Side-chain replacements in an antibody Fv against an Oceanobacillus glutaredoxin domain-containing protein

Target sequence: MDNYDVIIYVSDNNQYCTKVVNLVKKYDVTYKIKNVTQNRDYMTEMQKKGVYGTPAMFVKGEKLSILGFQKERIHHTLRKVEN

Starting Fv: VH: QVQLVQSGAEVKKPGSSVKVSCKASGGTIRSYLISWVRQAPGQGLEWMGWIFPLEGKINYAQKFQGRVIITADESSNTAYMELNSLKSEDTAVYYCAKARKGSVDDGGLLEPNPFNIWGQGTMVTVSS VL: DIVLTQTPLSLPVSLGDQASISCRSSQSLVHSDGDTLLHWYLQKPGQSPKLLIYKVSDRFSGVPDRFSGSGSGTDFTLKISRVEAEDLGVYFCSQTLQPDSITFGAGTKLELK

The predicted pose of the binder on its target:
Amino acid sequence: MDNYDVIIYVSDNNQYCTKVVNLVKKYDVTYKIKNVTQNRDYMTEMQKKGVYGTPAMFVKGEKLSILGFQKERIHHTLRKVEN
Amino acid sequence: QVQLVQSGAEVKKPGSSVKVSCKASGGTIRSYLISWVRQAPGQGLEWMGWIFPLEGKINYAQKFQGRVIITADESSNTAYMELNSLKSEDTAVYYCAKARKGSVDDGGLLEPNPFNIWGQGTMVTVSS
Amino acid sequence: DIVLTQTPLSLPVSLGDQASISCRSSQSLVHSDGDTLLHWYLQKPGQSPKLLIYKVSDRFSGVPDRFSGSGSGTDFTLKISRVEAEDLGVYFCSQTLQPDSITFGAGTKLELK
């Protein structure tokens, strides 16, 4: 997390993962996409953080992840870290 | 909220050097790709190079290779551009600019992005 | 280096006119991820350049919808549907496909007749 503003855990065949990624692209943030379908280490990593579904978004400086496509919550959180 | 504030105008003699500063506020220079772009009077824009402190990467335009040194000081949140062996043709406004952030992987930035935040510019005049 | 050729270099207009500015690249600007890395900046008199449009057609935050970008591969166009006084200045296209050789067009000055 030290080198990224945002981490997004995604899985294949999930329209809400696509929607979250497309929304994050609109903000001036550094983001890394971790596909749990394509890399089982990312699934394990996500589950160690207490999260068992995708999309799951982790933002630098925030204690809680954002689960699912929560447009307003994502907007307000990313406004705090962008640029 | 993020701003790039540059040092003041300079008048220099041919053969000397200039070092222009670019201080970031509202953000952290370590995470920024900072480019330097100059504009001679009445002319277009000319890219000189960039620094990306997070990945320890620097690129210089071929034209300036050997004459330009771009650095960053994370403790003062400031980037610098030094241009050596000044000639009258180096008379220009010098800008620093931050690239828009984007997607990364383990190898760093996936693509270079356009410049979304610019400093106010620093006029450097080279005359005898 | 990738050469960007802008035409015209000067574009006299009346307020309310449609304006069209061309940028032609010496080679394709399509990146391996499918994005086309051609961007437009506006430099108003006495100001720093400002990002206007990125990746051909994406308007930057706060840019009015009277600005539109289009094109593909090597040929690109910036259009202003109805020119306003605040649109006057110099427009530059730029490519970031080559991170070690970023280049700009020579600029198009949008000015009153």

Residues are numbered sequentially along each chain. H: and L: mark the antibody's heavy and light chains, and unprefixed residues belong to the target. All structures and binding effects here were computed rather than measured, and may be mistaken.

The site ran from helical Lys25 and Lys26, through the Tyr27–Thr30 loop, into the Tyr31–Ile33 strand, and included Asn3–Asp5 and the terminal Asn83. CDR-H3 made most of the starting contacts, pairing its backbone with Val29 and Tyr31 and forming salt bridges to Asp5, Asp28 and Lys32. Each variant was built on, and compared with, the best design so far, called the template.

The variant with H:Gly102Ala, H:Val104Thr and H:Asp105Ser in CDR-H3 ranked worse. The glycine's backbone hydrogen bonds to Val29 and Tyr31 disappeared, perhaps because a methyl group hindered such close approach. Threonine kept the backbone bond to Tyr31 but lost valine's packing on Tyr4 and Thr30, while position 105 remained peripheral. The pose shifted, and new contacts to Tyr4 and Tyr42 apparently did not compensate.

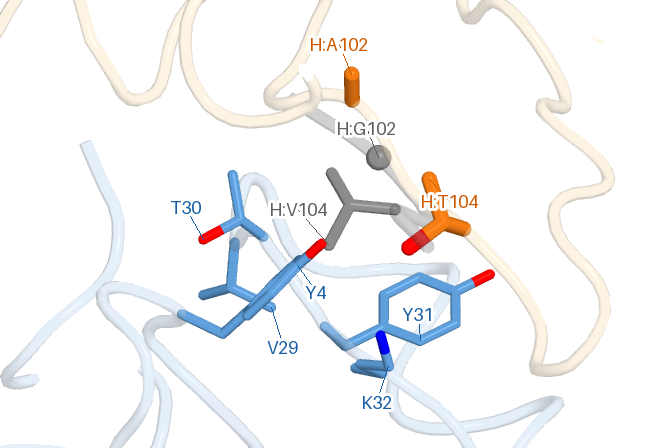
H:Val104Thr and H:Gly102Ala near Tyr4 and Val29–Lys32, with old side chains gray, new ones orange and target residues blue. Only one of the repeated predictions is pictured each time, with dashes for its possible hydrogen bonds; only those that persist from model to model count as bonds in the text.

Combining H:Tyr32Thr, H:Arg100Lys and H:Val104Pro was computed to be highly unfavorable. No reliable pose emerged. In the template, H:Tyr32 of CDR-H1 rested on Asn83, and H:Arg100 hydrogen-bonded to the backbone of Lys25 and Lys26. Proline is a plausible culprit, since it lacks the amide hydrogen that H:Val104 could offer Tyr31.

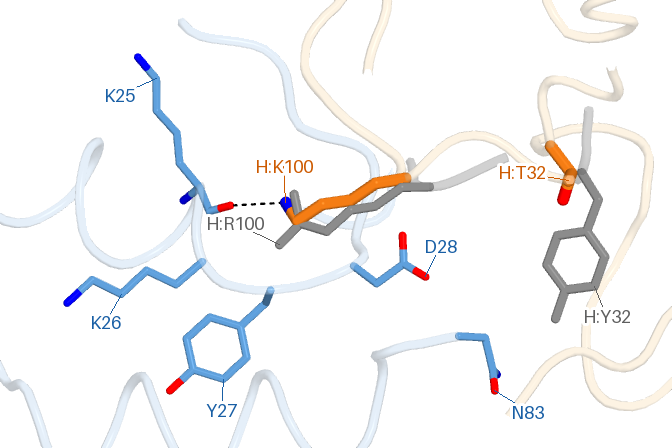
H:Arg100Lys and H:Tyr32Thr with Lys25–Asp28 and Asn83.

With H:Lys98Pro and H:Gly102Lys, predicted binding was much weaker. The complex could not be modelled with confidence. Proline removed the charge that paired with Asp28, and lysine added bulk where glycine had lain against the target backbone.

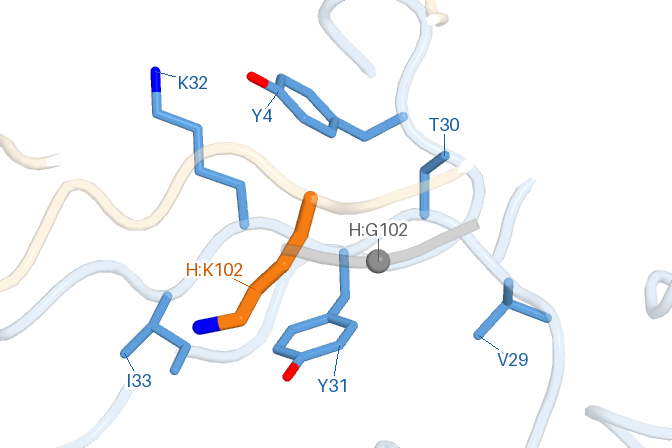
H:Gly102Lys beside Tyr4 and Val29–Ile33.

H:Tyr32Ile with H:Ser103Leu was predicted to strengthen binding. Serine had touched Tyr31, whereas leucine reached both Tyr31 and Ile33, and H:Lys101 gained packing on Thr30. Isoleucine gave up the Asn83 contact, so better coverage of the nonpolar strand surface seems the likelier source of the gain. This variant became the template.

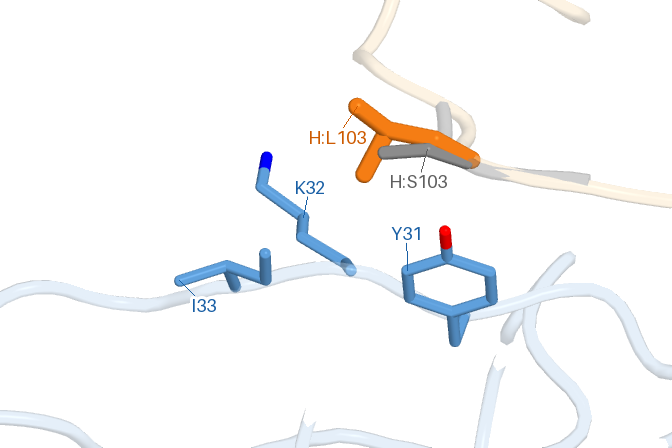
H:Ser103Leu alongside Tyr31, Lys32 and Ile33.

The H:Val104Gly and H:Asp105Ser variant ranked far worse. Valine's packing on Tyr4 and Thr30 vanished along with its backbone bond to Tyr31, and serine only grazed the strand. The pose moved, separating H:Lys101 from Asp5. Valine's branched side chain may have held the loop in the extended shape needed for pairing.

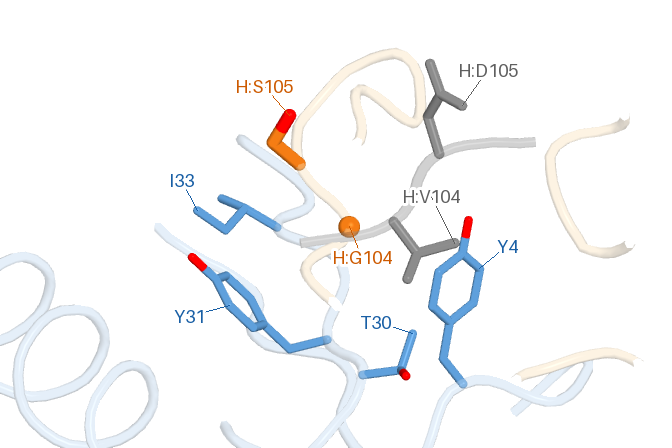
H:Val104Gly and H:Asp105Ser near Tyr4, Thr30, Tyr31 and Ile33.

H:Arg100Asp plus H:Lys101Asn was predicted to be strongly deleterious. There was no dependable pose. H:Lys101 had formed a salt bridge with Asp5, packed along Asp28–Thr30 and hydrogen-bonded to Asp28 and Asn83. Asparagine lacks its reach and charge, and aspartate at 100 cannot donate hydrogen bonds to backbone carbonyls.

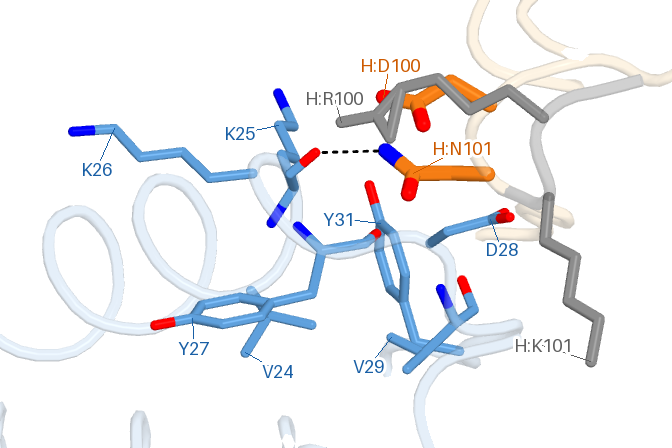
H:Lys101Asn and H:Arg100Asp with Val24–Val29 and Tyr31.

Pairing H:Arg100Asn with H:Lys101Asn also ranked much worse. Its placement was again uncertain. An added negative charge was therefore not needed for the decline, and losing the long, basic side chains was apparently enough.

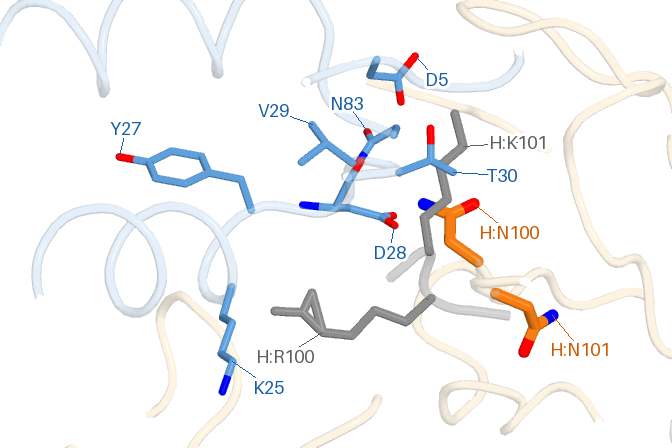
H:Lys101Asn and H:Arg100Asn, laid onto the template's pose, near Asp5, Lys25, Tyr27–Thr30 and Asn83.

H:Lys98Asn and H:Lys101Ile were together predicted to weaken binding greatly. No convincing complex formed in the model. Isoleucine offered hydrocarbon for packing, but neither new residue could replace the salt bridges to Asp28 and Asp5.

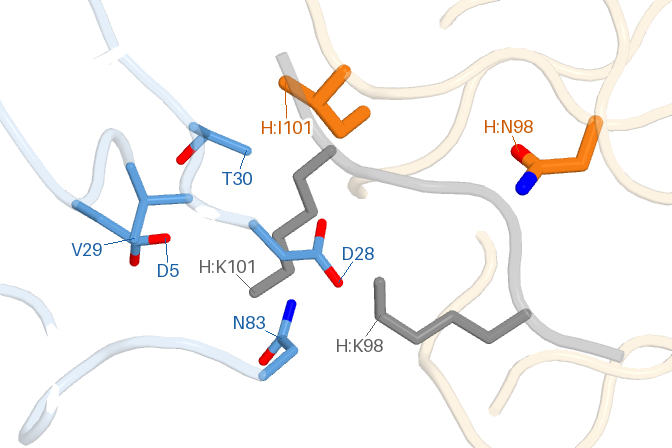
H:Lys101Ile and H:Lys98Asn with Asp5, Asp28–Thr30 and Asn83.

For H:Arg100Tyr with H:Asp106Asn, predicted binding was far weaker. The pose was unresolved. A rigid ring may have fitted poorly where arginine met the end of the helix, and neutral asparagine could not keep the salt bridge from CDR-H3 to Lys32.

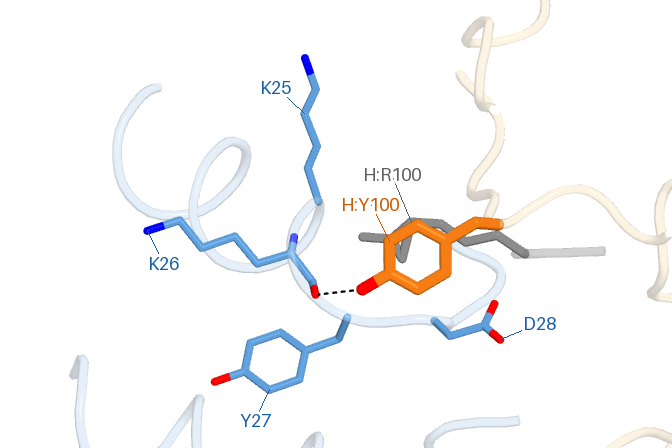
H:Arg100Tyr beside Lys25–Asp28.

The combination of H:Leu54Arg and H:Gly102Ile was computed to be very unfavorable. It too lacked a trustworthy pose. H:Leu54 in CDR-H2 had packed on Asn3, but crowding at 102 was at least as plausible a cause, given the earlier alanine and lysine variants.

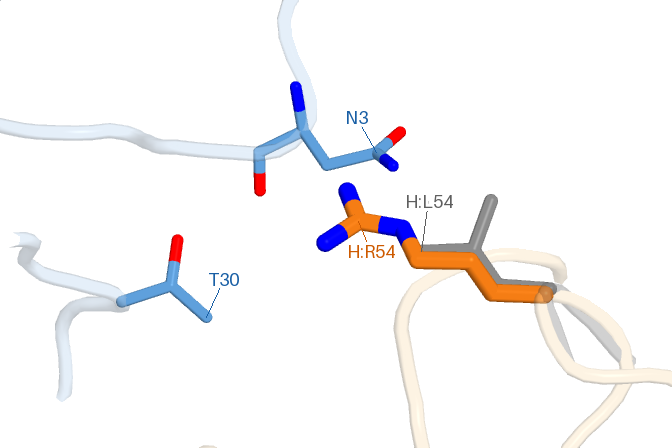
H:Leu54Arg, laid onto the template's pose, near Asn3 and Thr30.

H:Arg100Ser with H:Leu103Val ranked far below the template. Serine no longer reached the backbone of Lys25 and Lys26, and valine only brushed Tyr31 and Ile33. The Fv shifted and gained contacts elsewhere, but H:Lys101 lost Asp5, Val29 and Thr30. Both side chains were probably too short to maintain the original seating.

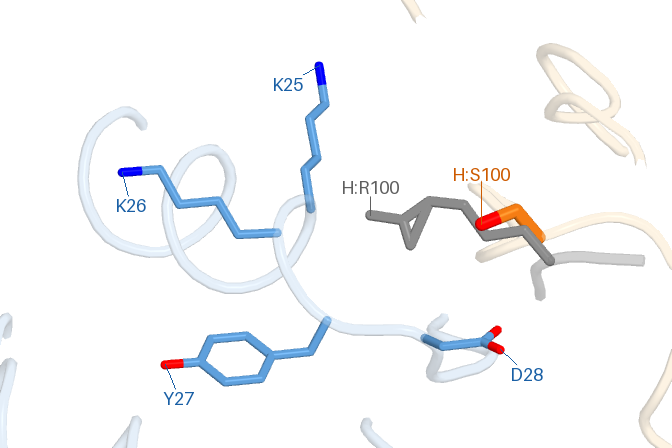
H:Arg100Ser near Lys25–Asp28.

In CDR-L1, L:His31Tyr and L:Leu37Gln were predicted to be strongly beneficial. Neither position touched the target consistently, before or after, so direct contacts did not explain the result. The heavy chain gained hydrogen bonds from H:Ser31 to Thr30, H:Glu55 to Tyr4 and H:Asp105 to Lys32, while losing H:Val104 packing on Thr30 and the H:Asp106 salt bridge. An indirect effect on how CDR-H3 sat is possible. Both replacements entered the template.

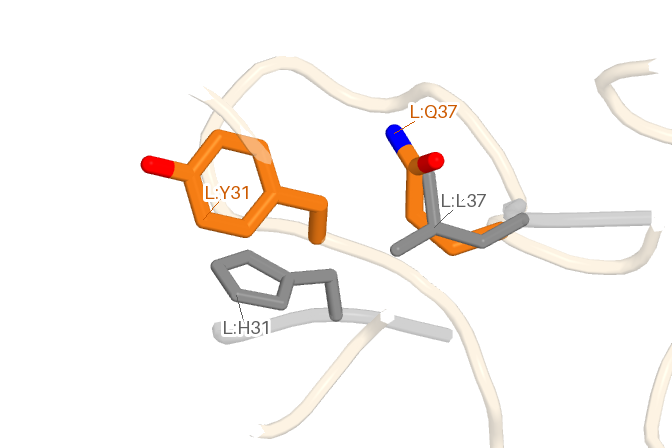
L:His31Tyr and L:Leu37Gln, with no target residue near enough to draw.

The variant carrying H:Ile32Tyr, H:Arg100Lys and H:Asp105Glu ranked better. The restored tyrosine packed on Asn83 again. Arginine had only skimmed Lys25–Asp28 in this template, whereas lysine hydrogen-bonded to the backbone of Lys25 and Tyr27. Glutamate kept the backbone bond to Lys32. The H:Ser31 bond was lost, but H:Glu111, L:Asp33 and L:Asp35 gained salt bridges to Lys25. All three replacements were carried forward, suggesting that H:Arg100Lys had not been the main problem in the earlier proline-containing variant.

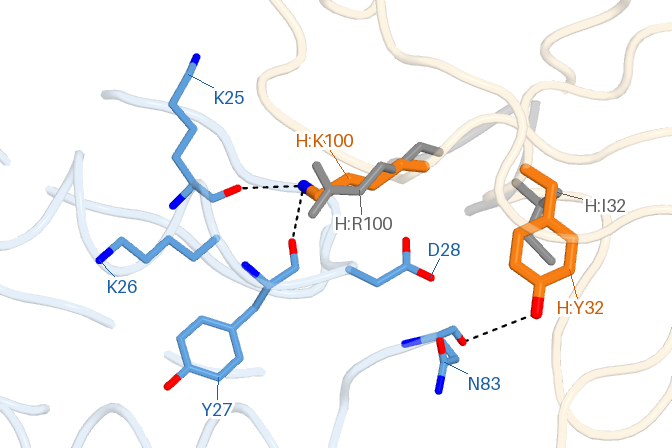
H:Arg100Lys and H:Ile32Tyr with Lys25–Asp28 and Asn83.

Predicted binding was much weaker with H:Tyr32Trp and H:Leu103Val. The larger ring made only marginal contact with Asn83, and valine retained Tyr31 but fell short of Ile33. CDR-H2 also lost its hold on Tyr4, and H:Glu111 its bridge to Lys25.

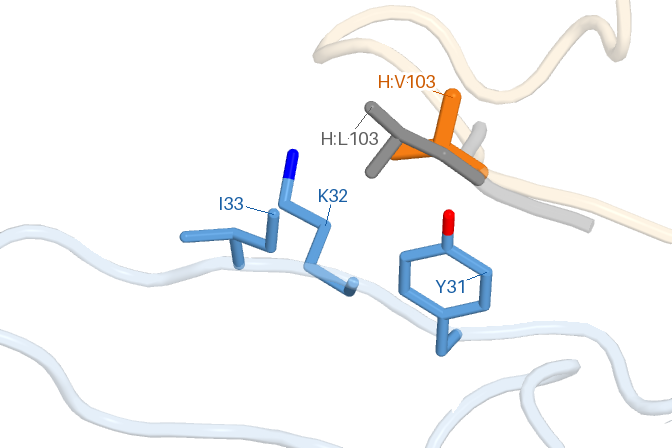
H:Leu103Val beside Tyr31–Ile33.

H:Leu103Ile plus H:Asp106Trp was computed to be markedly unfavorable. Isoleucine still packed on Tyr31 and Ile33. Tryptophan, however, found no stable contact to replace the Lys32 salt bridge, which had returned in the current template. The H:Glu55 bond to Tyr4 and the H:Glu111 bridge to Lys25 also went.

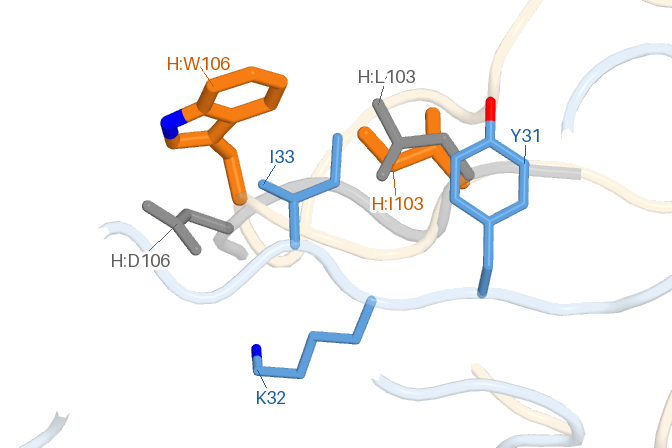
H:Leu103Ile and H:Asp106Trp near Tyr31–Ile33.

Combining H:Arg30Asn with H:Leu103Ile ranked far worse as well. The template's H:Arg30 in CDR-H1 hydrogen-bonded to Asn3, which the shorter asparagine did not. Isoleucine again kept both packing partners while the H:Glu111 bridge disappeared. Its branching next to the backbone may have altered the loop, although neither isoleucine variant tested it alone.

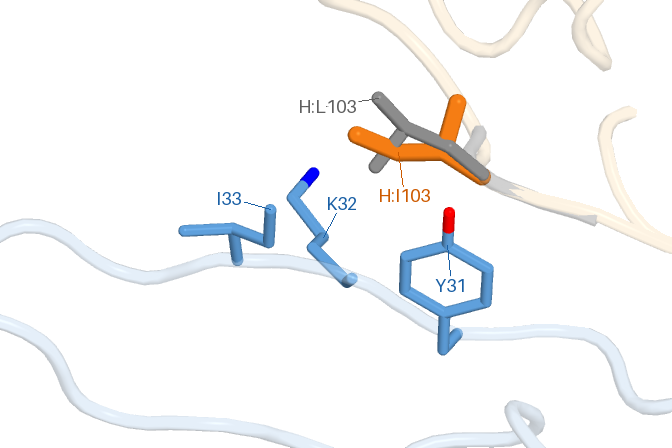
H:Leu103Ile against Tyr31–Ile33.

H:Lys98Tyr with H:Leu103Ser was predicted to weaken binding substantially. Tyrosine lost the Asp28 salt bridge, and serine packed on and hydrogen-bonded to Tyr31 but left Ile33. The pose shifted, gaining contacts at Lys32 and Ile33 through other residues while giving up packing on Asn83 and the H:Lys100 bond to Tyr27.

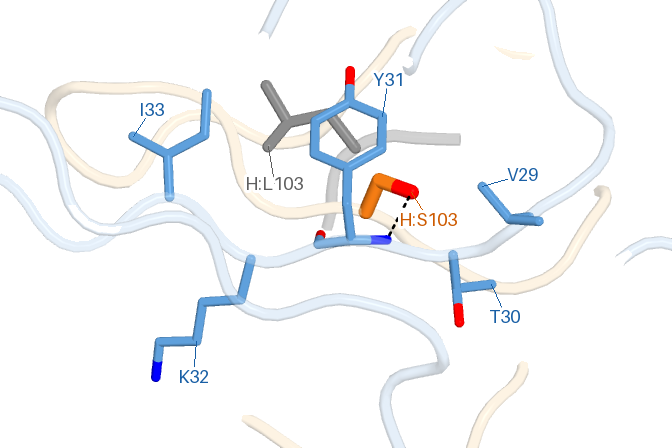
H:Leu103Ser with Val29–Ile33.

The variant with H:Leu103Ala, H:Asp106Glu and L:Asp100Thr was predicted to be highly deleterious. Glutamate preserved the Lys32 salt bridge, and the CDR-L3 position had no lasting target contact with either residue. Alanine's loss of Ile33 was the clearest local change, accompanied by loss of the CDR-H2 contacts to Tyr4 and the H:Glu111 bridge.

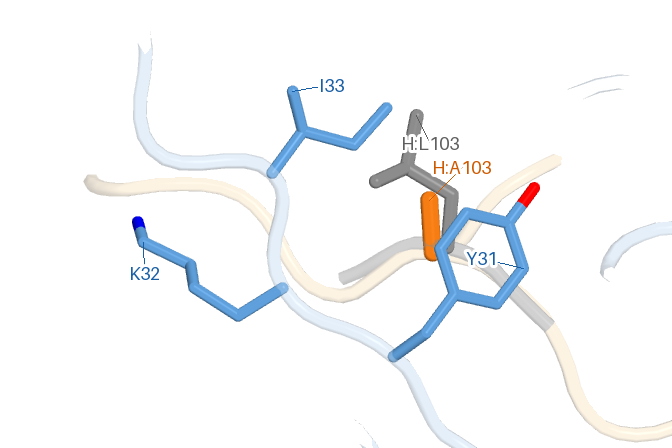
H:Leu103Ala next to Tyr31–Ile33.

The best design overall carried H:Arg100Lys, H:Ser103Leu, H:Asp105Glu, L:His31Tyr and L:Leu37Gln, with H:Tyr32 back as it began. It ranked far better than the start, and its interface was predicted with confidence.

Final Fv: VH: QVQLVQSGAEVKKPGSSVKVSCKASGGTIRSYLISWVRQAPGQGLEWMGWIFPLEGKINYAQKFQGRVIITADESSNTAYMELNSLKSEDTAVYYCAKAKKGLVEDGGLLEPNPFNIWGQGTMVTVSS VL: DIVLTQTPLSLPVSLGDQASISCRSSQSLVYSDGDTQLHWYLQKPGQSPKLLIYKVSDRFSGVPDRFSGSGSGTDFTLKISRVEAEDLGVYFCSQTLQPDSITFGAGTKLELK

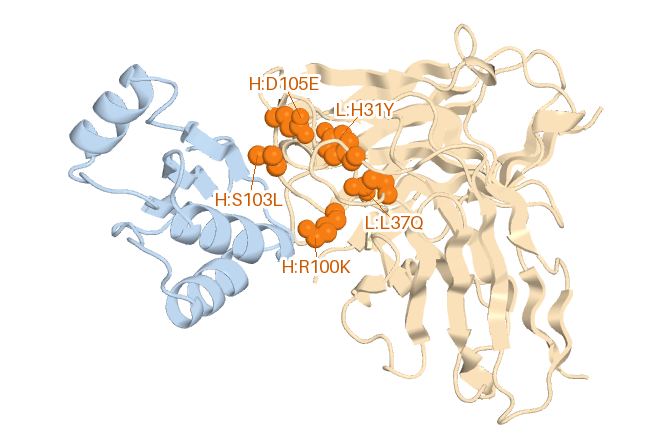
The whole final complex, with the target pale blue, the Fv pale orange and side chains that differ from the start as orange spheres.

Since replacements always came in groups, individual preferences remain inferences. The predictions favored a CDR-H3 that paired with the Val29–Lys32 backbone, using glycine at H:102 for close approach, leucine at H:103 to cover Tyr31 and Ile33, and valine at H:104 against Tyr4. They favored lysines at H:98 and H:101 for Asp28 and Asp5, and a long basic residue at H:100 for the backbone around Lys25. Acidic residues suited the target's lysines, with H:Asp106 facing Lys32 and H:Glu111, L:Asp33 and L:Asp35 around Lys25, where L:Lys55 remained a nearby like charge. At the edges, the favored design placed H:Tyr32 on Asn83, H:Arg30, H:Leu54 and H:Glu55 at Asn3 and Tyr4, and L:Tyr31 and L:Gln37 outside the direct interface. On these predictions, the changes to avoid were any side chain at H:102, proline or glycine at H:104, smaller or beta-branched substitutes for H:Leu103, and loss of positive charge at H:98, H:100 or H:101.